Substitutions in a nanobody against a putative pterin-4-alpha-carbinolamine dehydratase

Target, from Pseudomonadota: MPILLDDNALKVLKSEQTSWSFETDGRGMNIELKFDGFPSAIGFIMQVAIIADKMNHHPEWSNVYSTVKIRLTTHDAGGITDLDEALAKKIDKIALQLGAISI

Starting nanobody: EVQLVESGGGLVQPGGSLRLSCAASDYTVSSYSNGWYRQAPGKGREFVAAIFRSGSTHYADSVKGRFTISRDNSKNTVYLQMNSLRAEDTAVYYCAAGAVSSGRLGYWGQGTQVTVSS

The site combined the target's C-terminal stretch (Asp92 to Ile103), its Ser15 to Trp20 segment and the region from Ile31 to Asp36. At the start, binder Phe47, Ala50 and Phe52 packed against target Ile101, while binder Ser54 and Ser56 hydrogen-bonded to target Asp36. All structures and effects on binding below came from computation, not experiment. Numbering is sequential along each chain. Substitutions are in the binder, and the baseline is the best design up to that point.

1. His58Tyr. This CDR2 histidine lay against target Lys34. Predicted verdict: an improved binder, which became the baseline. Tyrosine kept that contact and also reached target Ile103, so the longer ring probably buried more nonpolar surface.

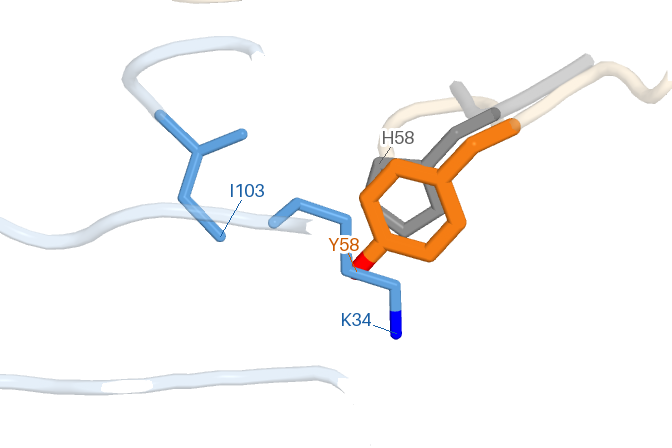
His58Tyr beside target Lys34 and Ile103, with the old side chain gray, the new one orange and target residues blue. Only one of the repeated predictions is pictured each time, with dashes for its possible hydrogen bonds; the text goes by what most predictions agree on, which may be fewer bonds.

2. Tyr32Ile + Ser56Gly. In this baseline, Tyr32 of CDR1 had no lasting contact, and Ser56 of CDR2 hydrogen-bonded to target Asp36. Scoring suggested essentially unchanged binding, and the baseline stayed. Ile32 found no partner and Gly56 only grazed Asp36, so that hydrogen bond appeared dispensable.

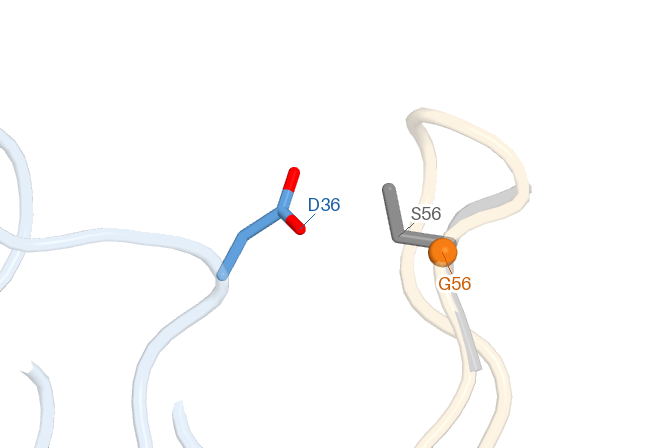
Ser56Gly beside target Asp36.

3. Asn34Gly + Ser54Tyr + Gly103Ser. Asn34 (CDR1) grazed target Ile101, Ser54 (CDR2) bonded to target Asp36, and Gly103 (CDR3) brushed target Glu16. The modelled interaction was weakened, and the mutant was dropped. Ser103 gained a hydrogen bond to the Glu16 backbone, but both binder 54 and 56 lost theirs to Asp36, which may have outweighed it.

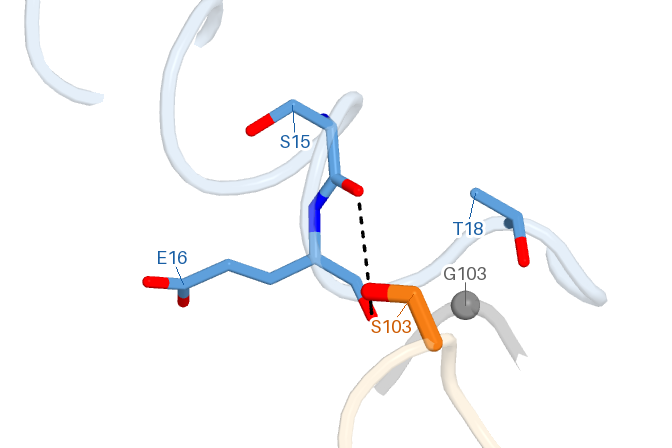
Gly103Ser near target Ser15, Glu16 and Thr18.

4. Ala50Gly + Gly103Asn. Ala50 of CDR2 packed against target Ile101, and Gly103 skimmed target Glu16. I read the prediction as a gain for binding, and both substitutions were carried forward. Gly50 hardly reached Ile101 and Asn103 held no stable contact, although binder Val100 now met target Ala100. These contacts did not clearly explain the gain.

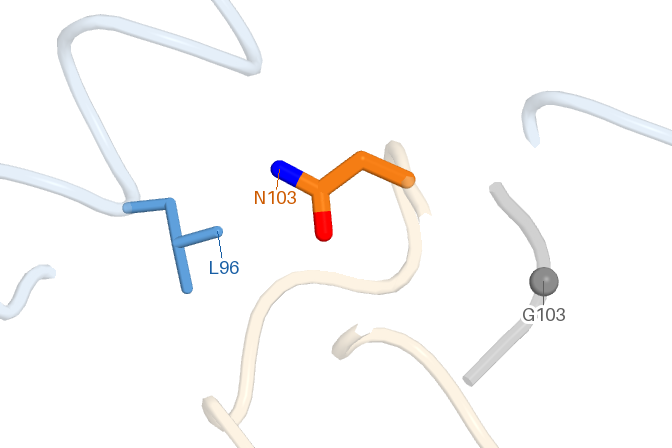
Gly103Asn near target Leu96, with the old binder laid onto the new pose.

5. Ala99Pro + Ser101Gly + Arg104Glu. In CDR3, Ala99 packed on target Ile101 and bonded through its backbone to target Ser102, Ser101 bonded to target Thr18 and Ser19, and Arg104 had no regular partner. Predicted verdict: a greatly improved binder, and the new baseline. Pro99 kept alanine's contacts, Gly101 paired backbone to backbone with Thr18 and Ser19, and binder Arg45 and Val100 gained bonds to Ser19. Glu104 lay against target Glu16 despite their like charges. A stiffening proline and a pliable glycine plausibly fitted the loop more closely, though this mutant could not apportion the credit.

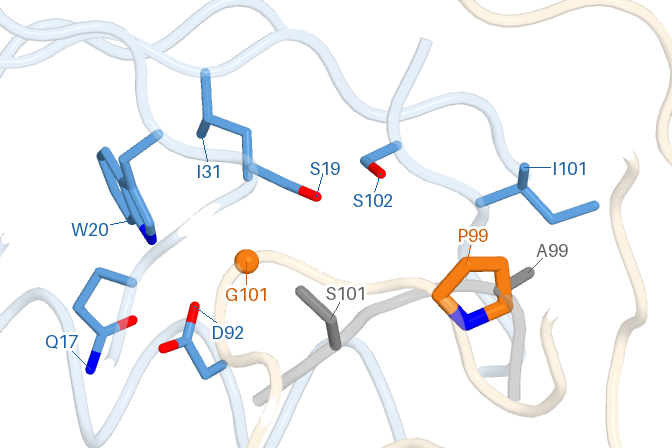
Ser101Gly and Ala99Pro near target Ser19, Trp20, Asp92, Ile101 and Ser102, with the old binder laid onto the new pose.

6. Ser56Gly. The serine still hydrogen-bonded to target Asp36. Scoring suggested about the same binding, so the baseline stood. Glycine gave up the bond, as in mutant 2, perhaps cheaply because binder Ser54 also served that carboxylate.

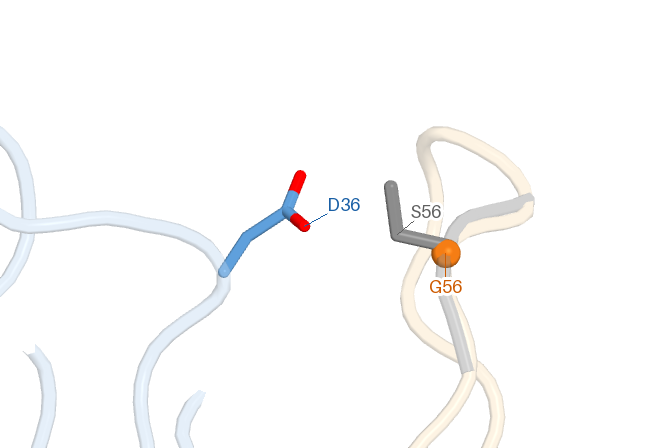
Ser56Gly next to target Asp36.

7. Pro99His. Proline rested on target Ile101 and made backbone bonds with target Ser102. The interaction was predicted to weaken, and proline was retained. Histidine traded those contacts for a hydrogen bond to target Ser19, and binder Tyr37 lost a bond to target Ser102. The larger ring probably fitted poorly beside the target's tail.

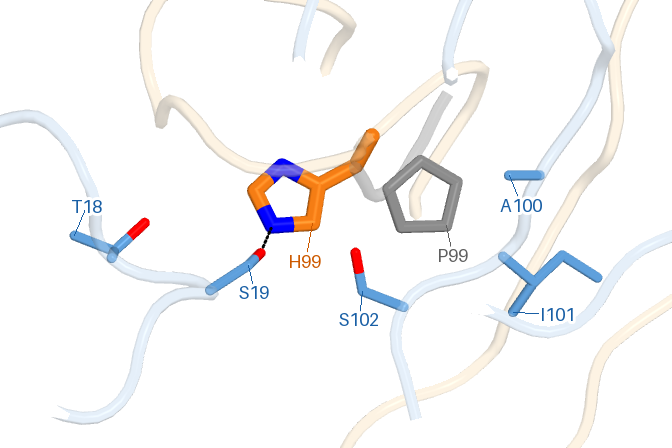
Pro99His among target Thr18, Ser19, Ala100, Ile101 and Ser102.

8. Tyr58Glu + Ser102His. Tyr58 covered target Lys34 and Ile103, while binder Ser102 bonded to target Asp92 and the Glu16 backbone. I took the computed result as a large loss for binding and kept the baseline. Glu58 formed a salt bridge with Lys34 but left Ile103. His102 packed against target Glu16, Gln17 and Asp92, yet binder Arg45 and Val100 lost their bonds to target Ser19. The new ion pair apparently could not compensate.

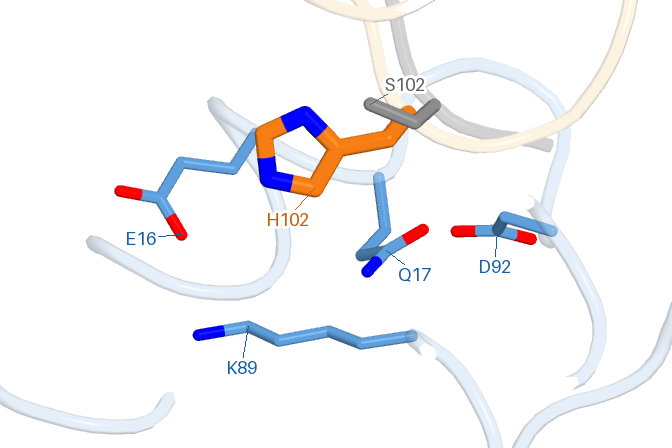
Ser102His among target Glu16, Gln17, Lys89 and Asp92.

9. Phe52Leu + Ser54Tyr + Asn103Tyr. Phe52 spanned target Lys34, Phe35, Asp36 and Ile101, and Ser54 bonded to Asp36. Asn103 by now bonded to the backbone of target Ser15 and Glu16. Predicted verdict: a severely impaired binder, not kept. The mutant could not be placed reliably, so no contacts explained the result, although three separate contact points had been altered at once.

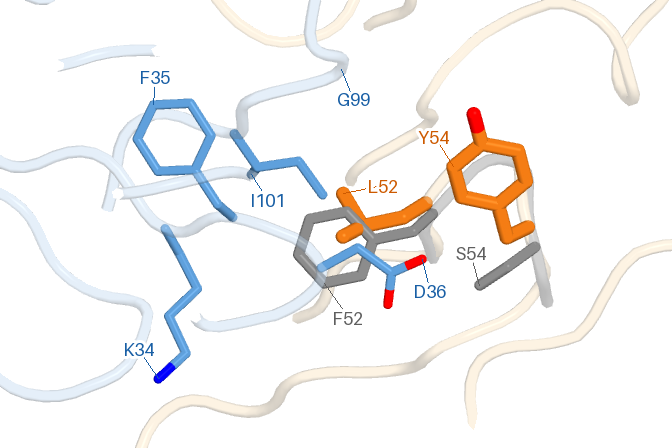
Phe52Leu and Ser54Tyr near target Lys34, Phe35, Asp36 and Ile101, with the mutant laid onto the earlier design's pose.

10. Asn34Asp. The asparagine made only glancing contact with target Ile101. Scoring suggested little change in binding, and the baseline remained. Aspartate sat just as loosely, so a similarly shaped side chain seemed tolerable here, even with a charge.

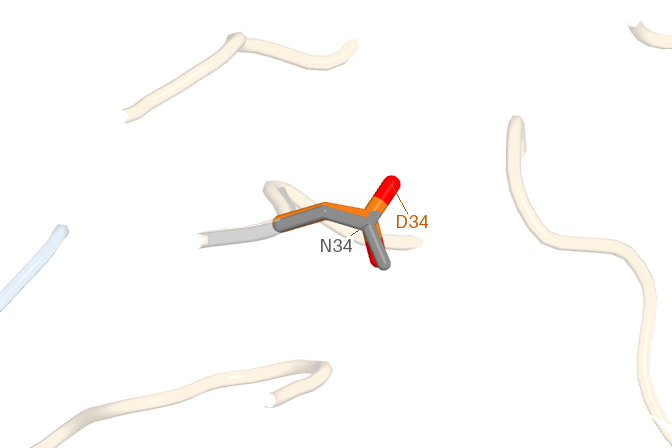
Asn34Asp, with no target residue close enough to be drawn.

11. Gly101Ser. Glycine's backbone paired with target Thr18 and Ser19. The modelled interaction was weakened, so glycine stayed. Serine bonded to target Asp92 instead, and binder Ser102 lost its hold on that residue. This reversal isolated one substitution from mutant 5 and suggested that even a small side chain disturbed the backbone pairing.

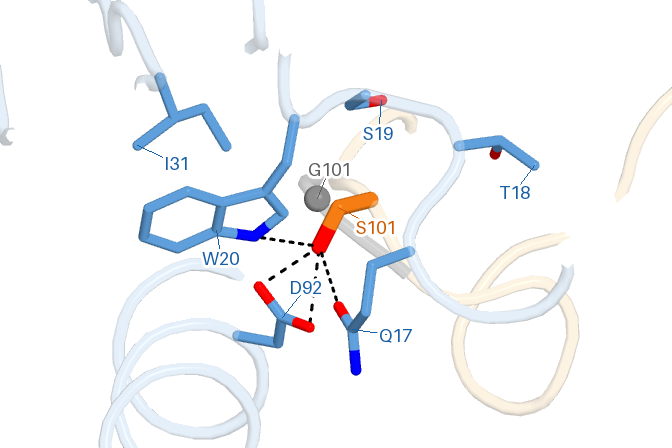
Gly101Ser near target Thr18, Ser19, Trp20 and Asp92.

12. Tyr32Asn + Gly50Arg. Tyr32 now leaned on target Leu96, and Gly50 lay at the edge of target Ile101. As I saw it, the prediction was a heavy loss for binding, and neither substitution was kept. No trustworthy pose emerged. A long, charged arginine may have crowded the nonpolar Ile101, but removing the tyrosine could also have mattered.

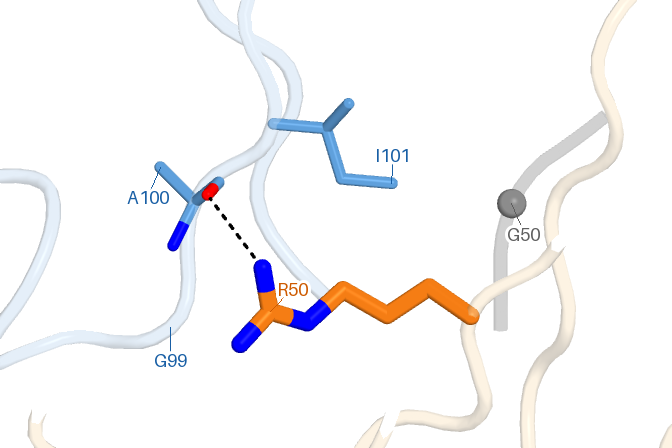
Gly50Arg near target Gly99, Ala100 and Ile101.

13. Phe52His + Gly101Met. Phe52 bridged target Lys34 to Asp36 and Ile101, while Gly101 paired with target Thr18 and Ser19. Predicted verdict: a much poorer binder, set aside. His52 bonded to the target Gly99 backbone but left Lys34. Met101 packed against target Ile31, Leu33, Asp92, Ala95 and Ser102, but glycine's pairing vanished and binder Pro99 came off Ile101. The added packing probably came at the cost of displacing the loop.

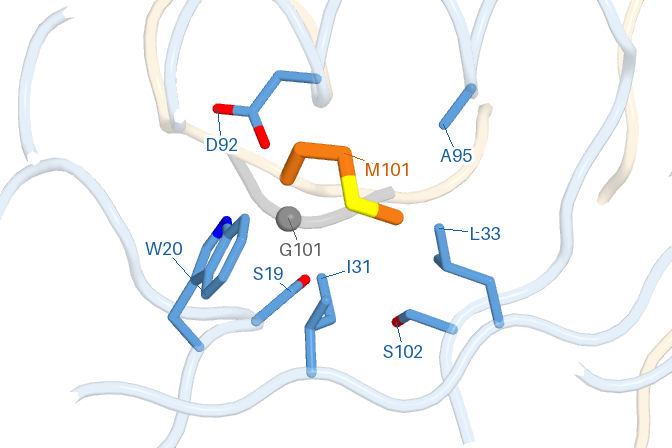
Gly101Met among target Ser19, Trp20, Ile31, Leu33, Asp92 and Ala95.

14. Tyr58Phe + Pro99Val. Tyr58 touched target Lys34 and Ile103, and Pro99 engaged target Ile101 and Ser102. Scoring suggested poorer binding, and the baseline held. Phe58 preserved both contacts, whereas Val99 lost the Ile101 packing and the backbone-to-backbone bond. Valine was therefore the likelier cause, though it was not tested alone.

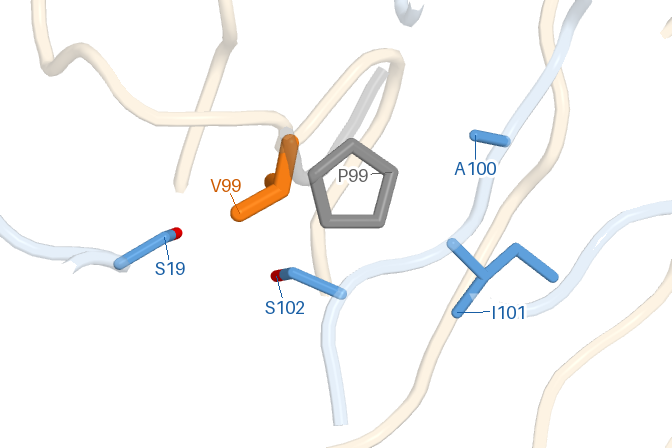
Pro99Val near target Ser19, Ala100, Ile101 and Ser102.

15. Phe52Met. The ring lay across target Lys34, Phe35, Asp36 and Ile101. The computed interaction was weakened, and phenylalanine was retained. Methionine no longer reached Lys34, and binder Ser33 lost its packing on target Gly99 and Ile101. A flexible chain presumably covered this patch less well than a broad, flat ring.

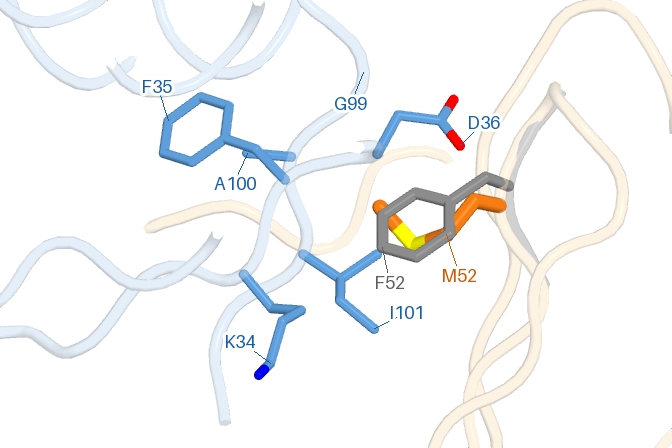
Phe52Met against target Lys34, Phe35, Asp36 and Ile101.

16. Asn34Ser + Ser54Lys. Asn34 skirted target Ile101, and Ser54 hydrogen-bonded to target Asp36. I counted this a predicted loss for binding and left the baseline in place. Ser34 remained peripheral, while Lys54 formed no salt bridge and only brushed Asp36. Despite its complementary charge, lysine was perhaps too long to replace the short hydroxyl.

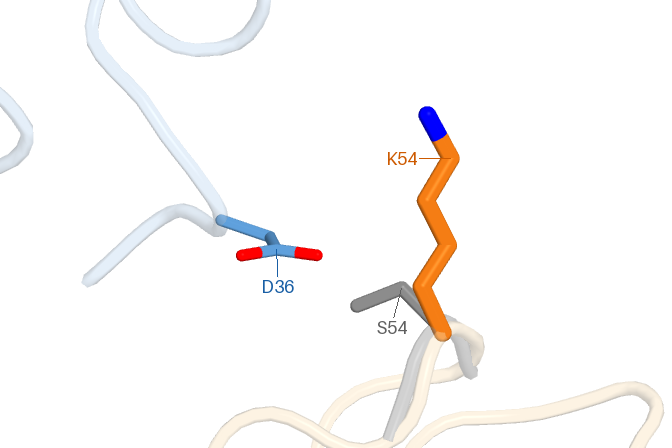
Ser54Lys beside target Asp36.

17. Gly98Phe + Ser102His + Leu105Glu. In CDR3, Gly98 grazed target Leu96, Ser102 bonded to target Glu16 and Asp92, and Leu105 packed on target Asp92 and Lys93. Predicted verdict: a badly impaired binder, discarded. The pose shifted. Phe98 packed on Leu96, but binder Tyr32 left it, and His102 and Glu105 lost their predecessors' contacts. Added bulk, or an acid introduced near Asp92, may have dislodged the loop.

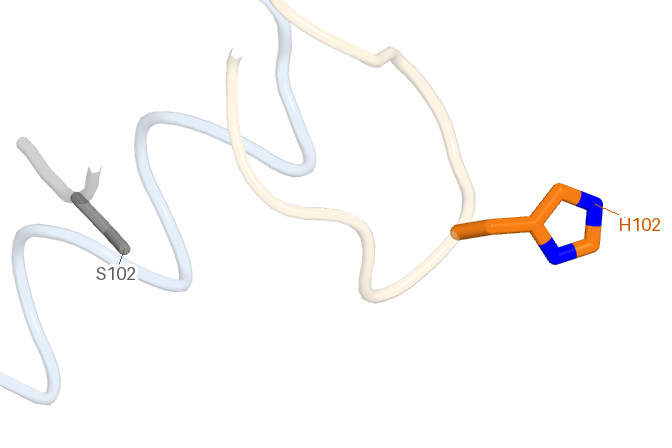
Ser102His, with the old binder laid onto the new pose and no target residue close enough to be drawn.

18. Asn34Ile + Asn103Asp. Asn34 was marginal to target Ile101, while Asn103 bonded to the backbone of target Ser15 and Glu16 and packed on Glu16 and Thr18. Scoring suggested weaker binding, and the baseline was unchanged. Ile34 stayed marginal, Asp103 kept no steady partner, and binder Pro99 lost its Ile101 packing. Aspartate lacks the amide's hydrogen-bond donor and may have been repelled by Glu16, although the isoleucine could have contributed.

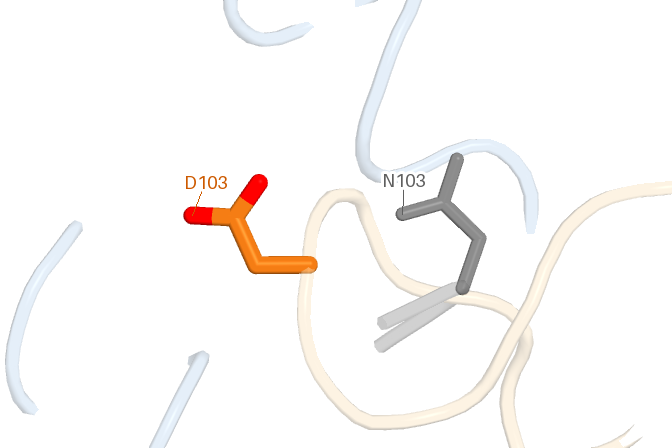
Asn103Asp, with the old binder laid onto the new pose and no target residue close enough to be drawn.

Mutant 5 was the overall best, carrying Ala50Gly + His58Tyr + Ala99Pro + Ser101Gly + Gly103Asn + Arg104Glu. Its interface was modelled with confidence, and its predicted binding was far better than that of the starting nanobody.

Final nanobody: EVQLVESGGGLVQPGGSLRLSCAASDYTVSSYSNGWYRQAPGKGREFVAGIFRSGSTYYADSVKGRFTISRDNSKNTVYLQMNSLRAEDTAVYYCAAGPVGSNELGYWGQGTQVTVSS

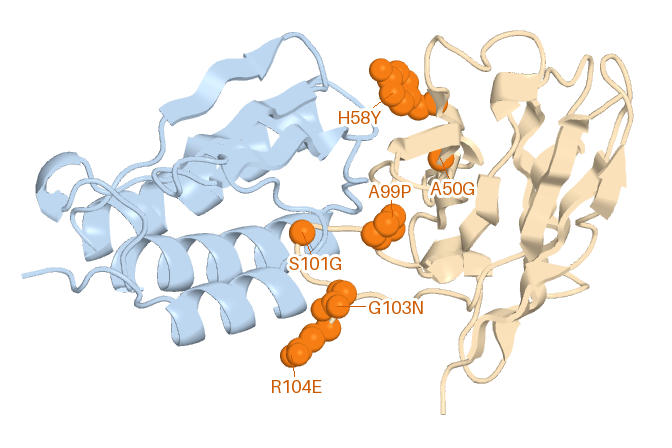
The whole final complex, with the target pale blue, the binder pale orange and side chains that differ from the start as orange spheres.

The predictions favored aromatic cover for target Lys34, Ile101 and Ile103, supplied by binder Phe47, Phe52 and Tyr58, with a small residue at binder 50. Target Asp36 appeared best served by a short hydroxyl at binder 54, while the one at 56 was optional. In CDR3, they favored proline at 99 against target Ile101 and Ser102, and glycine at 101 for backbone pairing with target Thr18 and Ser19. Small, neutral polar residues at binder 102 and 103 suited the surface around target Glu16 and Asp92, though the evidence there came from combined substitutions. The predictions argued against replacing the Phe52 ring, enlarging binder 99, 101 or 102, and giving up existing packing or backbone bonds for a new charge or side-chain contact.